Mutating an antibody Fv against a transposase

The starting design was an antibody Fv that sat across a helix of its target, a transposase, and reached the loops on either side.

Target sequence: MIRIDSIWLATELMDMRAGTETALARVIAVFGAAKPHCAYLFANRRATRMKVLVHDGFGIWLAARRLNQGKFHWPGIRHGSEMQLDIEQLQALVLGLPWQRAGSSGAITRL

Starting design: VH: EVQLVQSGPELKKPGASVKVSCKASGYTFSYFAINWVRQAPGQGLEWMGWIISSLDKRTYADDFKGRFVFSLDTSVSTAYLQISSLKAEDTAVYYCERPGPLSNWGQGTLVTVSS VL: DIQVTQSPSSLSASVGDRVTITCITSTDLDSFLNWYQQKPGKVPKLLISGASNLRPGVPSRFSGSGSGTDFTLTISSLQPEDVATYYCLQITGTGNTFGQGTKVEIK

Co-folded model of the target and the binder:
């Protein structure tokens, strides 16, 4: 049973051929940390594929996702290098839907 | 607010050992990686490796496998670099660094190895 | 074998000049290359992460570009306070590697 407490998105793009060790190195480069019970999201340049690196408290695993149609709405570098998502934002993101709300337009850069 | 404060300079003879400390404050130490970086006098930066407490993971660059050991004491938020069997070419400034969006560097620790 | 070739090793330019520094990596990094600045007698400082992401507080005259194996740091209008050595850092799953550095001076 996997508990996820925080969901973090990297605006820096990643080739979807990256394995678990490469993804971990990139999580550390973007976020500085691999916290237990956190998910870290990356997309390719075209935003047609995404990967999620999860630290579940016992180890790490990597999941890949591709849409049959459409693209993921991935924020550009103007939003900083990273953003935190809530579960509703994640649900919209993974369905290829707009997920950033009007009035909450700022990316939250992890400090 | 994030700070990495390193131990003071060391003067050692060849064959001795040294342990450089890097005390962190202003963040949750156990979640973040610590990089170690060497800079010999007049030379460029060399990435030595990193330690990731939350995964119990250490990675060493090829040139630093063997005599160089990274460790942590999370109870005092401190990372350590131990160098055994010191050689003259180990003379350098040794930095610790917390990577990520708040990349922060320690002030460096000069280790001088001379006979 | 992980190698990073940074060029030039040094350069001298006038205030206001455009300065370009390149790194060529041994493997495809996507955008996972960082740029650091080290002023004389100071500790290194992260300028740009992920090839092009300018860090907060870094002047906008600094920019980064490239992906894959070819990466560029540009200073659009060199200022006296930009005298430093600049390093790229290649980030891979097996470890990281600094470029050799580029010493930038004002003539």
């Amino acid at each position: 049973m996997i508990r996820i407490d925080s969901i973090w998105l990297a605006t820096e793009l990643m080739d979807m051929r990256a394995g678990t060790e490469t993804a971990l190195a990139r999580v550390i480069a973007v976020f500085g940390a691999a916290k237990p019970h956190c998910a870290y999201l990356f997309a390719n340049r075209r935003a047609t594929r995404m990967k999620v690196l999860v630290h579940d408290g016992f180890g790490i695993w990597l999941a890949a996702r591709r849409l049959n149609q459409g693209k993921f709405h991935w924020p550009g570098i103007r939003h900083g290098s990273e953003m935190q998502l809530d579960i509703e934002q994640l649900q919209a993101l993974v369905l290829g839907l707009p997920w950033q709300r009007a009035g909450s337009s700022g990316a939250i850069t992890r400090l | 607010e994030v700070q990495l404060v390193q131990s003071g300079p060391e003067l050692k003879k060849p064959g001795a050992s040294v342990k450089v400390s890097c005390k962190a404050s202003g963040y949750t130490f156990s979640y973040f990686a610590i990089n170690w970086v060497r800079q010999a006098p007049g030379q460029g930066l060399e990435w030595m490796g990193w330690i990731i407490s939350s995964l119990d993971k250490r990675t060493y660059a090829d040139d630093f496998k063997g005599r160089f050991v990274f460790s942590l004491d999370t109870s005092v938020s401190t990372a350590y670099l131990q160098i055994s069997s010191l050689k003259a070419e180990d003379t350098a400034v040794y930095y610790c660094e917390r990577p990520g969006p708040l990349s922060n560097w320690g002030q460096g620790t000069l280790v001088t190895v001379s006979s | 074998d992980i190698q990073v070739t940074q060029s030039p090793s040094s350069l001298s330019a006038s205030v206001g000049d455009r300065v370009t520094i390149t790194c060529i990596t041994s493997t495809d990094l996507d955008s996972f290359l960082n740029w650091y600045q080290q002023k004389p007698g100071k500790v290194p400082k992260l300028l740009i992460s992920g090839a092009s992401n300018l860090r907060p507080g870094v002047p906008s005259r600094f920019s980064g570009s490239g992906s894959g194996t070819d990466f560029t740091l540009t200073i659009s209008s060199l200022q006296p306070e930009d005298v430093a050595t600049y390093y790229c850092l290649q980030i891979t799953g097996t470890g990281n590697t600094f470029g050799q550095g580029t010493k930038v001076e004002i003539k």

All structures and outcomes here were computed rather than measured, so every effect on binding is a prediction. Numbering is sequential along each chain and follows no antibody scheme.

Heavy-chain Ala33, Trp50, Ile52 and Pro99 gathered around target Ile28 on the helix. Just beyond it, heavy-chain Tyr31 and Ala33 made backbone hydrogen bonds with target Ala34 and Gly32. Light-chain Ile91 lay against target Ala25 and Ala29, while light-chain Asp30 and Phe32 met target Arg26 and the loop from Glu12 to Asp15. This design served as the reference until a variant bettered it and took its place.

1. Following heavy-chain Pro99Met with light-chain Leu29Val and Gly93Phe, predicted binding was greatly reduced. Pro99 had rested on target Ile28, the Leu29 backbone had hydrogen-bonded to target Arg26, and Gly93 had grazed the helix. A phenyl ring may have been too large there, but the variant could not be placed reliably enough to tell.

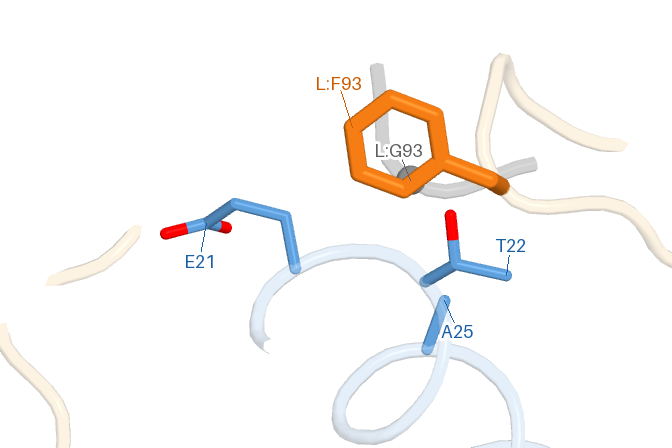
Light-chain Gly93Phe is shown by target Glu21, Thr22 and Ala25, with the old residue gray, the new one orange and the target blue. Each close-up shows one of several predicted models, with close polar atoms joined by dashes; the description keeps to bonds found in a majority of the models.

2. By the model's reckoning, the variant with heavy-chain Trp50Phe and light-chain Asp30Tyr and Thr92Ile was a weaker binder than the reference. The smaller Phe50 kept target Ile28 but lost Ala25. Tyr30 gave up the salt bridge to target Arg26 and lay against target Leu13 and Arg45. Ile92 gained contact with that same Arg26, apparently too little to compensate.

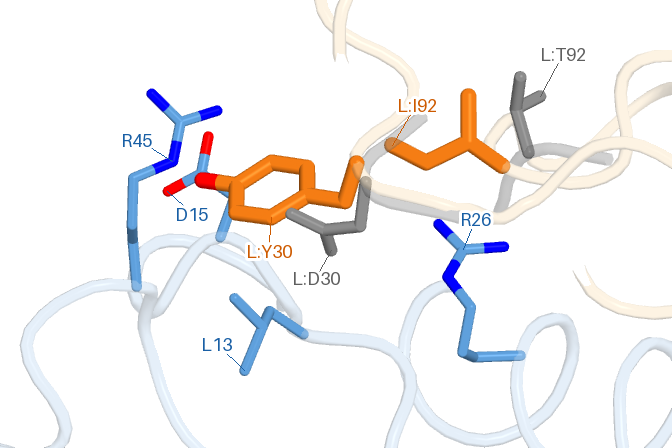
Light-chain Asp30Tyr and Thr92Ile appear with target Leu13, Asp15, Arg26 and Arg45, the old binder overlaid on the new pose.

3. In terms of predicted binding, heavy-chain Tyr31Asn with light-chain Phe32Trp was a step backward. Asn31 lost the backbone bond to target Ala34 and the packing on target Pro36. Trp32 reached further along the helix, but light-chain Asp30 switched its salt bridge from target Arg26 to Arg45. Either mutation could have been responsible.

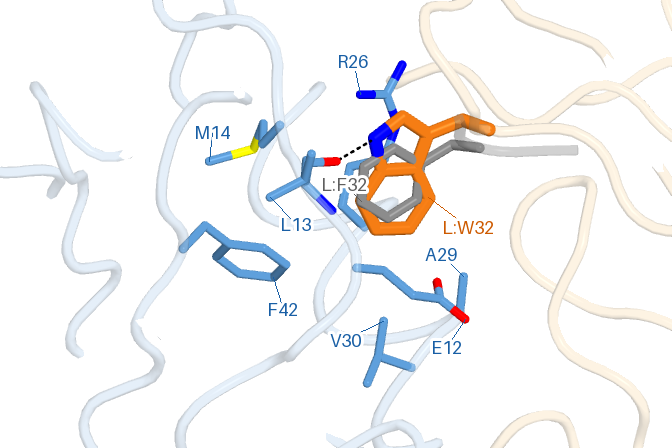
Light-chain Phe32Trp is shown among target Glu12, Leu13, Arg26, Val30 and Phe42.

4. With heavy-chain Gly100Tyr and light-chain Ser49Tyr, modelled binding weakened sharply. Gly100 had skimmed target residues Ile28 to Gly32 at the helix end, and Ser49 had brushed target Glu12. No dependable arrangement emerged for the variant, perhaps because one or both rings lacked room.

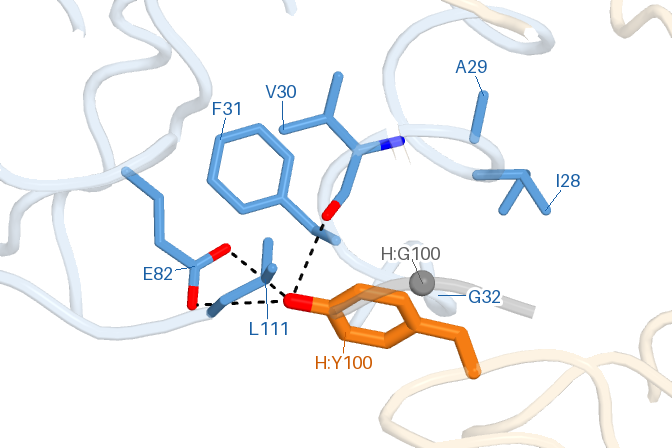
Heavy-chain Gly100Tyr is shown beside target Ile28 to Gly32, Glu82 and Leu111.

5. Swapping in heavy-chain Leu102Trp left predicted binding about level with the reference. The leucine had made no lasting contact, whereas the indole donated a hydrogen bond to the backbone of target Leu111. Heavy-chain Pro101 meanwhile lost target Glu82, possibly cancelling any benefit. The mutation was not kept.

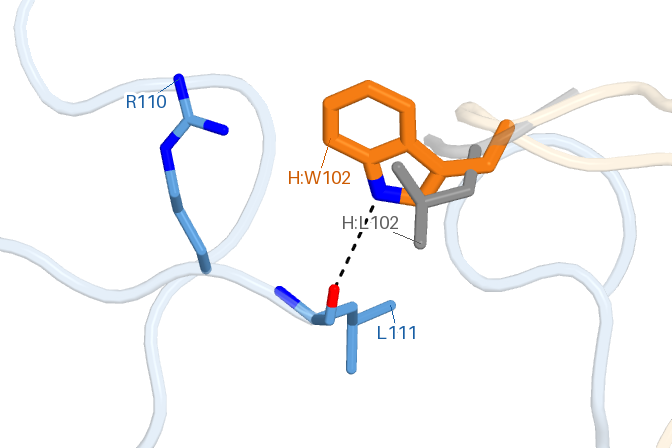
Heavy-chain Leu102Trp appears with target Arg110 and Leu111.

6. Following heavy-chain Gly100Asp with light-chain Ser31Ala and Phe32Gln, computed binding fell steeply. Asp100 made a backbone hydrogen bond with target Gly32, but brought a charge to a largely nonpolar helix end, where shedding water would probably be costly. Ala31 lost the serine's faint contacts, and of the phenylalanine's target partners Gln32 kept only Arg26.

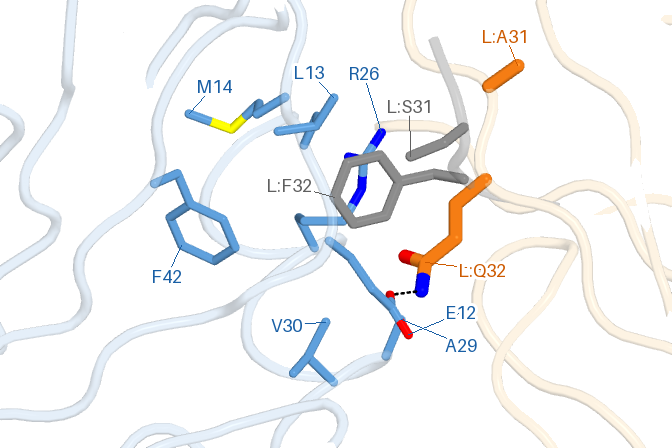
Light-chain Phe32Gln and Ser31Ala are shown with target Glu12, Leu13, Met14, Arg26 and Phe42.

7. The model rated the variant with heavy-chain Lys57Trp and light-chain Ser49Asn about as good a binder as the reference. Trp57 traded the salt bridge with target Glu21 for packing across Glu21, Leu24 and Ile60, suggesting that the charge pair was replaceable. Light-chain residue 49 remained marginal, brushing target Ala29 instead of Glu12. Neither mutation was retained.

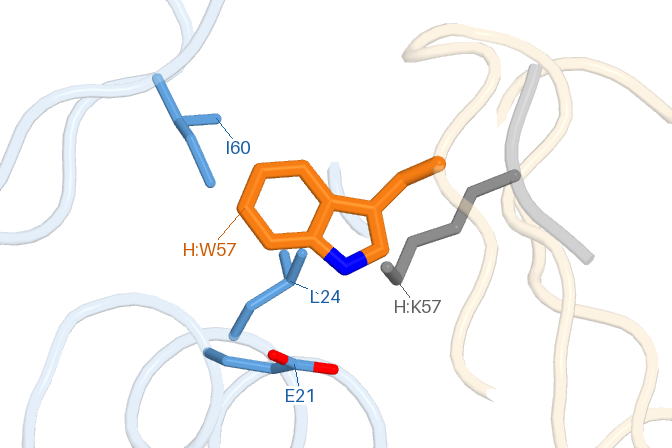
Heavy-chain Lys57Trp appears beside target Glu21, Leu24 and Ile60.

8. For predicted binding, heavy-chain Gly100Lys with light-chain Ser49Asn and Ile91Asp was a long step backward. The variant gave no trustworthy pose. It put a long, charged side chain at the helix end and a carboxylate where Ile91 had covered target Ala25 and Ala29, and both plausibly suited those nonpolar surfaces poorly.

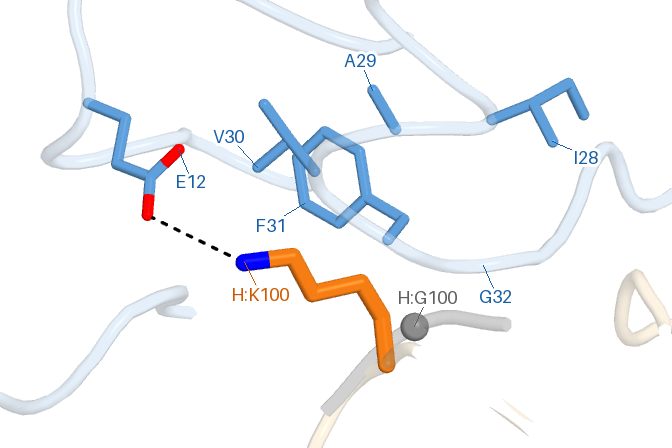
Heavy-chain Gly100Lys is shown with target Glu12 and Ile28 to Gly32.

9. With heavy-chain Leu55Val, predicted binding improved. Leucine had pressed against target Leu24, His55 and Ile60, which the shorter valine only grazed, and heavy-chain Lys57 also lost its contact with target Leu24. These thinner contacts did not explain the gain. The variant became the reference.

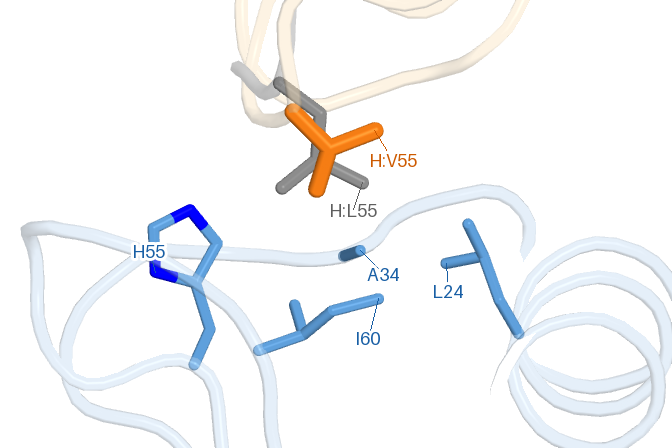
Heavy-chain Leu55Val appears among target Leu24, Ala34, His55 and Ile60.

10. Swapping in heavy-chain Tyr31Trp and light-chain Phe32Gly produced a stronger predicted binder. Trp31 preserved the tyrosine's backbone bond to target Ala34 and its packing on target Lys35 and Pro36. Gly32 gave up the ring's contacts with target Glu12 and Ala29 and scarcely reached Arg26. Removing bulk may have eased the light chain's fit, though this pair alone could not apportion the credit. Both mutations entered the reference.

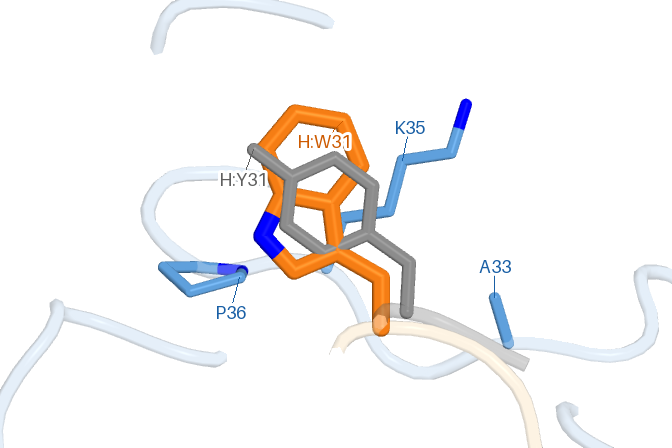
Heavy-chain Tyr31Trp is shown by target Ala33, Lys35 and Pro36.

11. Following the heavy-chain reversions Trp31Tyr and Val55Leu, modelled binding was essentially unaltered. Tyr31 still lay on target Lys35 and Pro36, though without the bond to Ala34, and Leu55 again pressed on target Leu24 and His55. Since this variant differed from the start only by light-chain Phe32Gly, the glycine appeared able to sustain the advantage alone. The reference kept Trp31 and Val55.

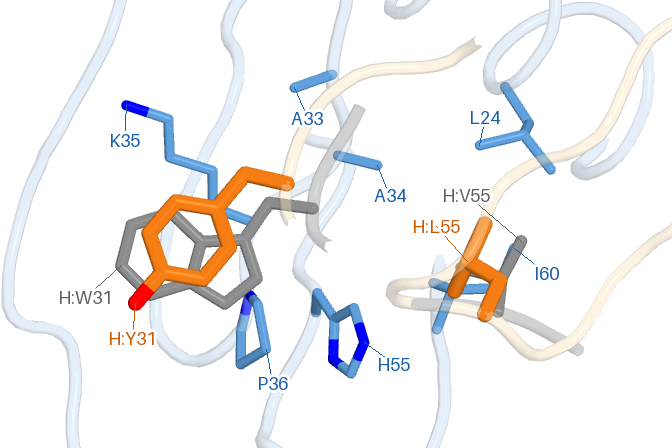
Heavy-chain Trp31Tyr and Val55Leu appear with target Leu24, Ala34, Lys35, Pro36 and His55.

12. By the model's reckoning, the light-chain Gly32Leu variant bound more weakly than the reference. Leucine made fuller contact with target Arg26, but light-chain Ile91 lost target Ala25, light-chain Gly50 lost a backbone bond to target Glu12, and heavy-chain Ile52 lost target Ile28. Bulk here seemed to buy local contact at the expense of the wider fit.

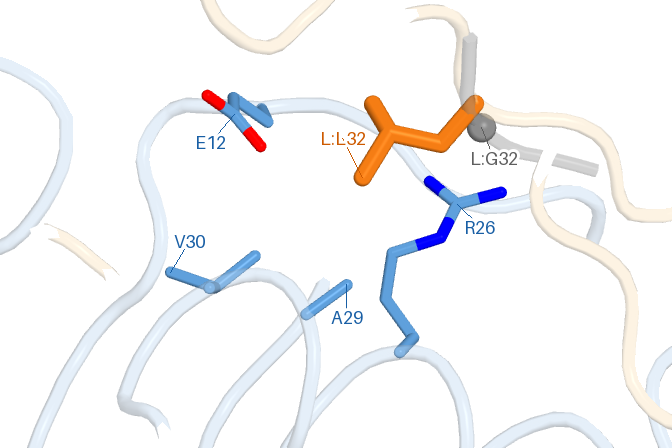
Light-chain Gly32Leu is shown among target Glu12, Arg26, Ala29 and Val30.

13. In terms of computed binding, light-chain Ser31Asn with Ser49Asn was a setback. Asn31 turned a glancing contact with target Arg26 into a hydrogen bond and reached target Leu13, while Asn49 kept the bond that serine now made to target Glu12. The contacts offered no clear reason for the decline.

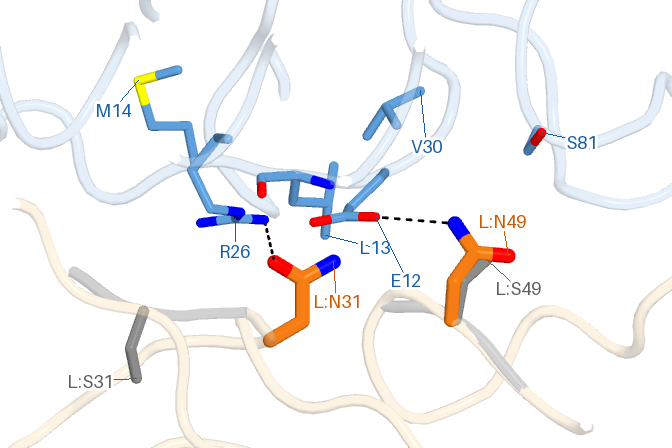
Light-chain Ser31Asn and Ser49Asn appear with target Glu12, Leu13 and Arg26, the old binder overlaid on the new pose.

14. With heavy-chain Gly100Glu and light-chain Asp30Glu and Ser52Gly, predicted binding weakened severely. Glu100 met target Phe31 but lay near target Glu82, a likely repulsion. The pose shifted, and heavy-chain Ala33 and Pro99 came off target Ile28. Glu30 left target Asp15, Ala18 and Thr22 for Leu13, while Gly52, like the serine, only brushed target Ile77.

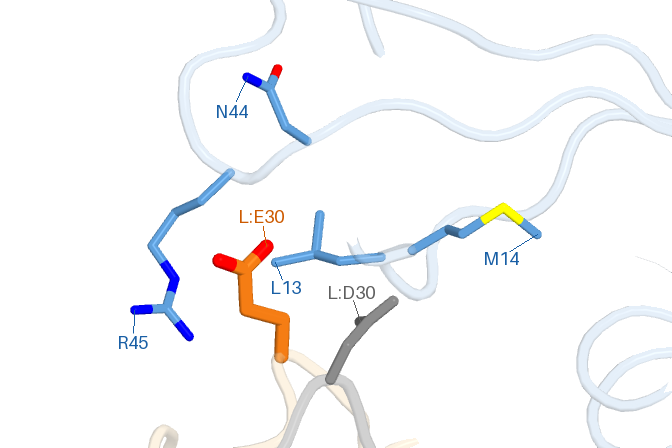
Light-chain Asp30Glu is shown with target Leu13, Met14, Asn44 and Arg45, the old binder overlaid on the new pose.

15. Swapping in heavy-chain Ser30Thr and Trp31Tyr with light-chain Gly32Phe gave a weaker predicted binder. Heavy-chain residue 30 made no lasting contact in either form, and Tyr31 matched the tryptophan's interactions. Phe32 returned to target Glu12, Arg26 and Ala29. Given the result with leucine, that restored bulk was the likeliest cause.

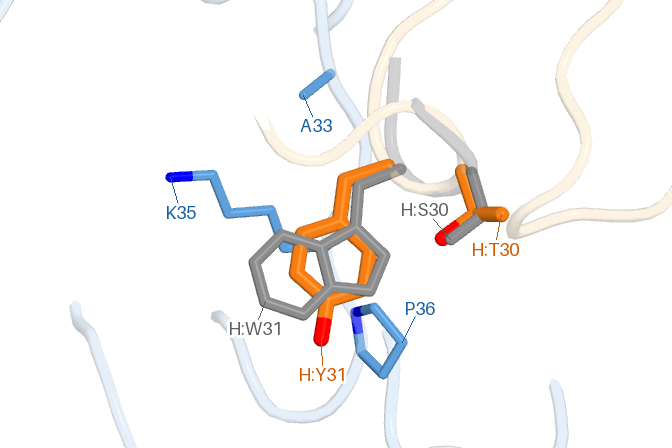
Heavy-chain Trp31Tyr and Ser30Thr appear with target Ala33, Lys35 and Pro36.

16. Following heavy-chain Gly100Gln and light-chain Ser52Asn, modelled binding was greatly reduced. Gln100 lay against target Val30, Phe31 and Gly32, and Asn52 closed on target Ile77. However, heavy-chain Ala33 and Pro99 lost target Ile28, and heavy-chain Pro101 lost target Phe31. Because glutamine is neutral, charge alone could not explain the pattern at position 100. A need for glycine's small size or backbone freedom fitted better.

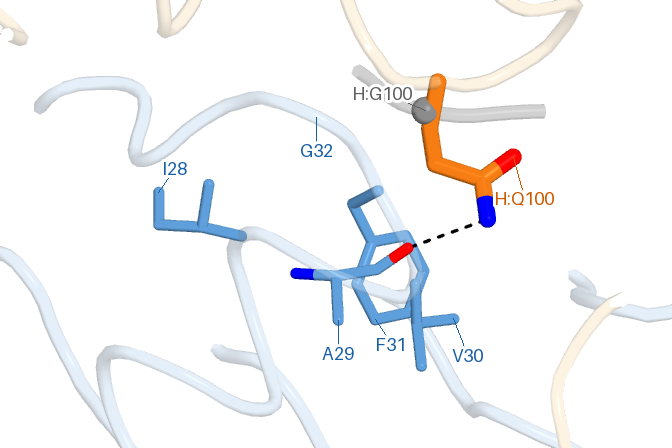
Heavy-chain Gly100Gln is shown beside target Ile28 to Gly32.

17. The model rated the variant with heavy-chain Ser53Asp and light-chain Ser31Asn and Thr92Tyr a stronger binder than the reference. Where Thr92 had hardly reached target Ala25, Tyr92 spread over target Met14, Asp15 and Arg26 and hydrogen-bonded to the Asp15 backbone. Asn31 bonded to the backbone of target Thr11 and Leu13, while residue 53 still had no steady partner. The tyrosine was an attractive explanation, since Asn31 had also appeared in a losing pair, but no variant isolated it. All three mutations were carried forward.

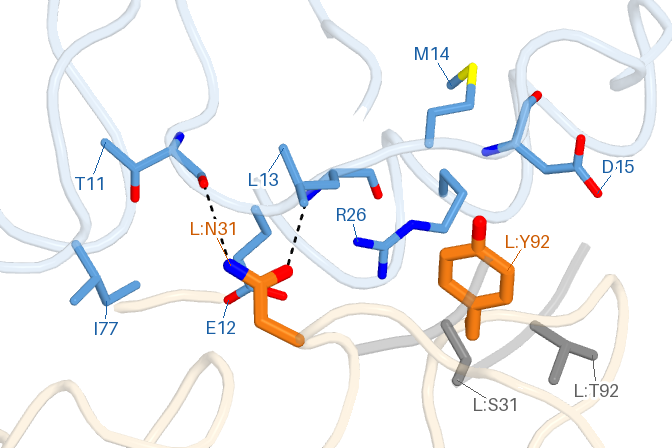
Light-chain Ser31Asn and Thr92Tyr appear with target Thr11 to Asp15 and Arg26, the old binder overlaid on the new pose.

18. In terms of predicted binding, heavy-chain Ala33Lys was a large step backward. Lysine kept the alanine's contact with target Ile28 and its backbone bond to target Gly32. Yet heavy-chain Trp50 lost target Leu24 and Ala25, and heavy-chain Pro101 lost target Phe31, as though the long, charged side chain had pried its neighbours off the helix.

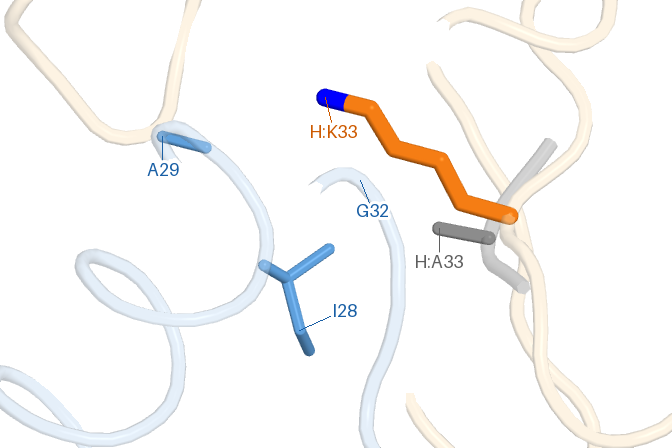
Heavy-chain Ala33Lys is shown by target Ile28, Ala29 and Gly32.

The best design was variant 17, predicted to bind far better than the start. It carried heavy-chain Tyr31Trp, Ser53Asp and Leu55Val with light-chain Ser31Asn, Phe32Gly and Thr92Tyr.

Final design: VH: EVQLVQSGPELKKPGASVKVSCKASGYTFSWFAINWVRQAPGQGLEWMGWIIDSVDKRTYADDFKGRFVFSLDTSVSTAYLQISSLKAEDTAVYYCERPGPLSNWGQGTLVTVSS VL: DIQVTQSPSSLSASVGDRVTITCITSTDLDNGLNWYQQKPGKVPKLLISGASNLRPGVPSRFSGSGSGTDFTLTISSLQPEDVATYYCLQIYGTGNTFGQGTKVEIK

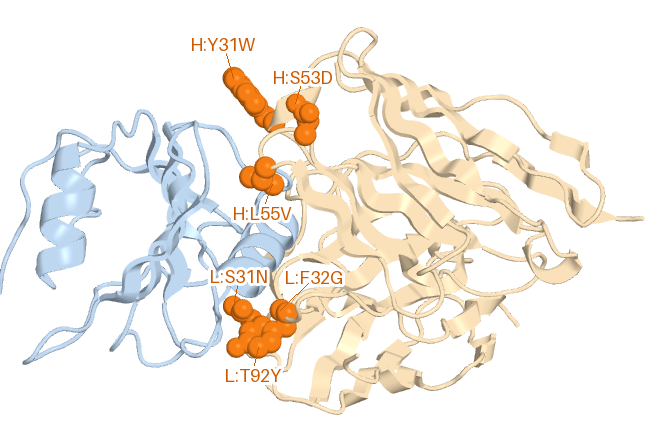
The whole final complex is shown with the target pale blue, the binder pale orange and the side chains that differ from the start as orange spheres.

Against this target, the predictions favored a close, mostly nonpolar fit along the helix. Heavy-chain Trp50 covered target Leu24, Ala25 and Ile28, heavy-chain Pro101 met target Phe31, and light-chain Ile91 met target Ala29. Small residues suited the closest approaches: alanine at heavy-chain 33 and glycine at heavy-chain 100 and light-chain 32. Either tyrosine or tryptophan served at heavy-chain 31, against target Lys35 and Pro36. Valine bettered leucine at heavy-chain 55, although that edge was not evident in every background.

On the flanking loops, the predictions favored hydrogen bonds to the target's backbone. Heavy-chain residues 31, 33 and 54 supplied them on one side. On the other, an amide at light-chain 31 and a tyrosine at light-chain 92 engaged target Thr11 to Asp15, though their benefit was seen only in combination. The changes to avoid were lysine at heavy-chain 33, bulk at light-chain 32 and replacement of heavy-chain Gly100, which was never tested alone but accompanied a large predicted loss every time. At those positions, added local contact repeatedly came with a poorer predicted fit overall.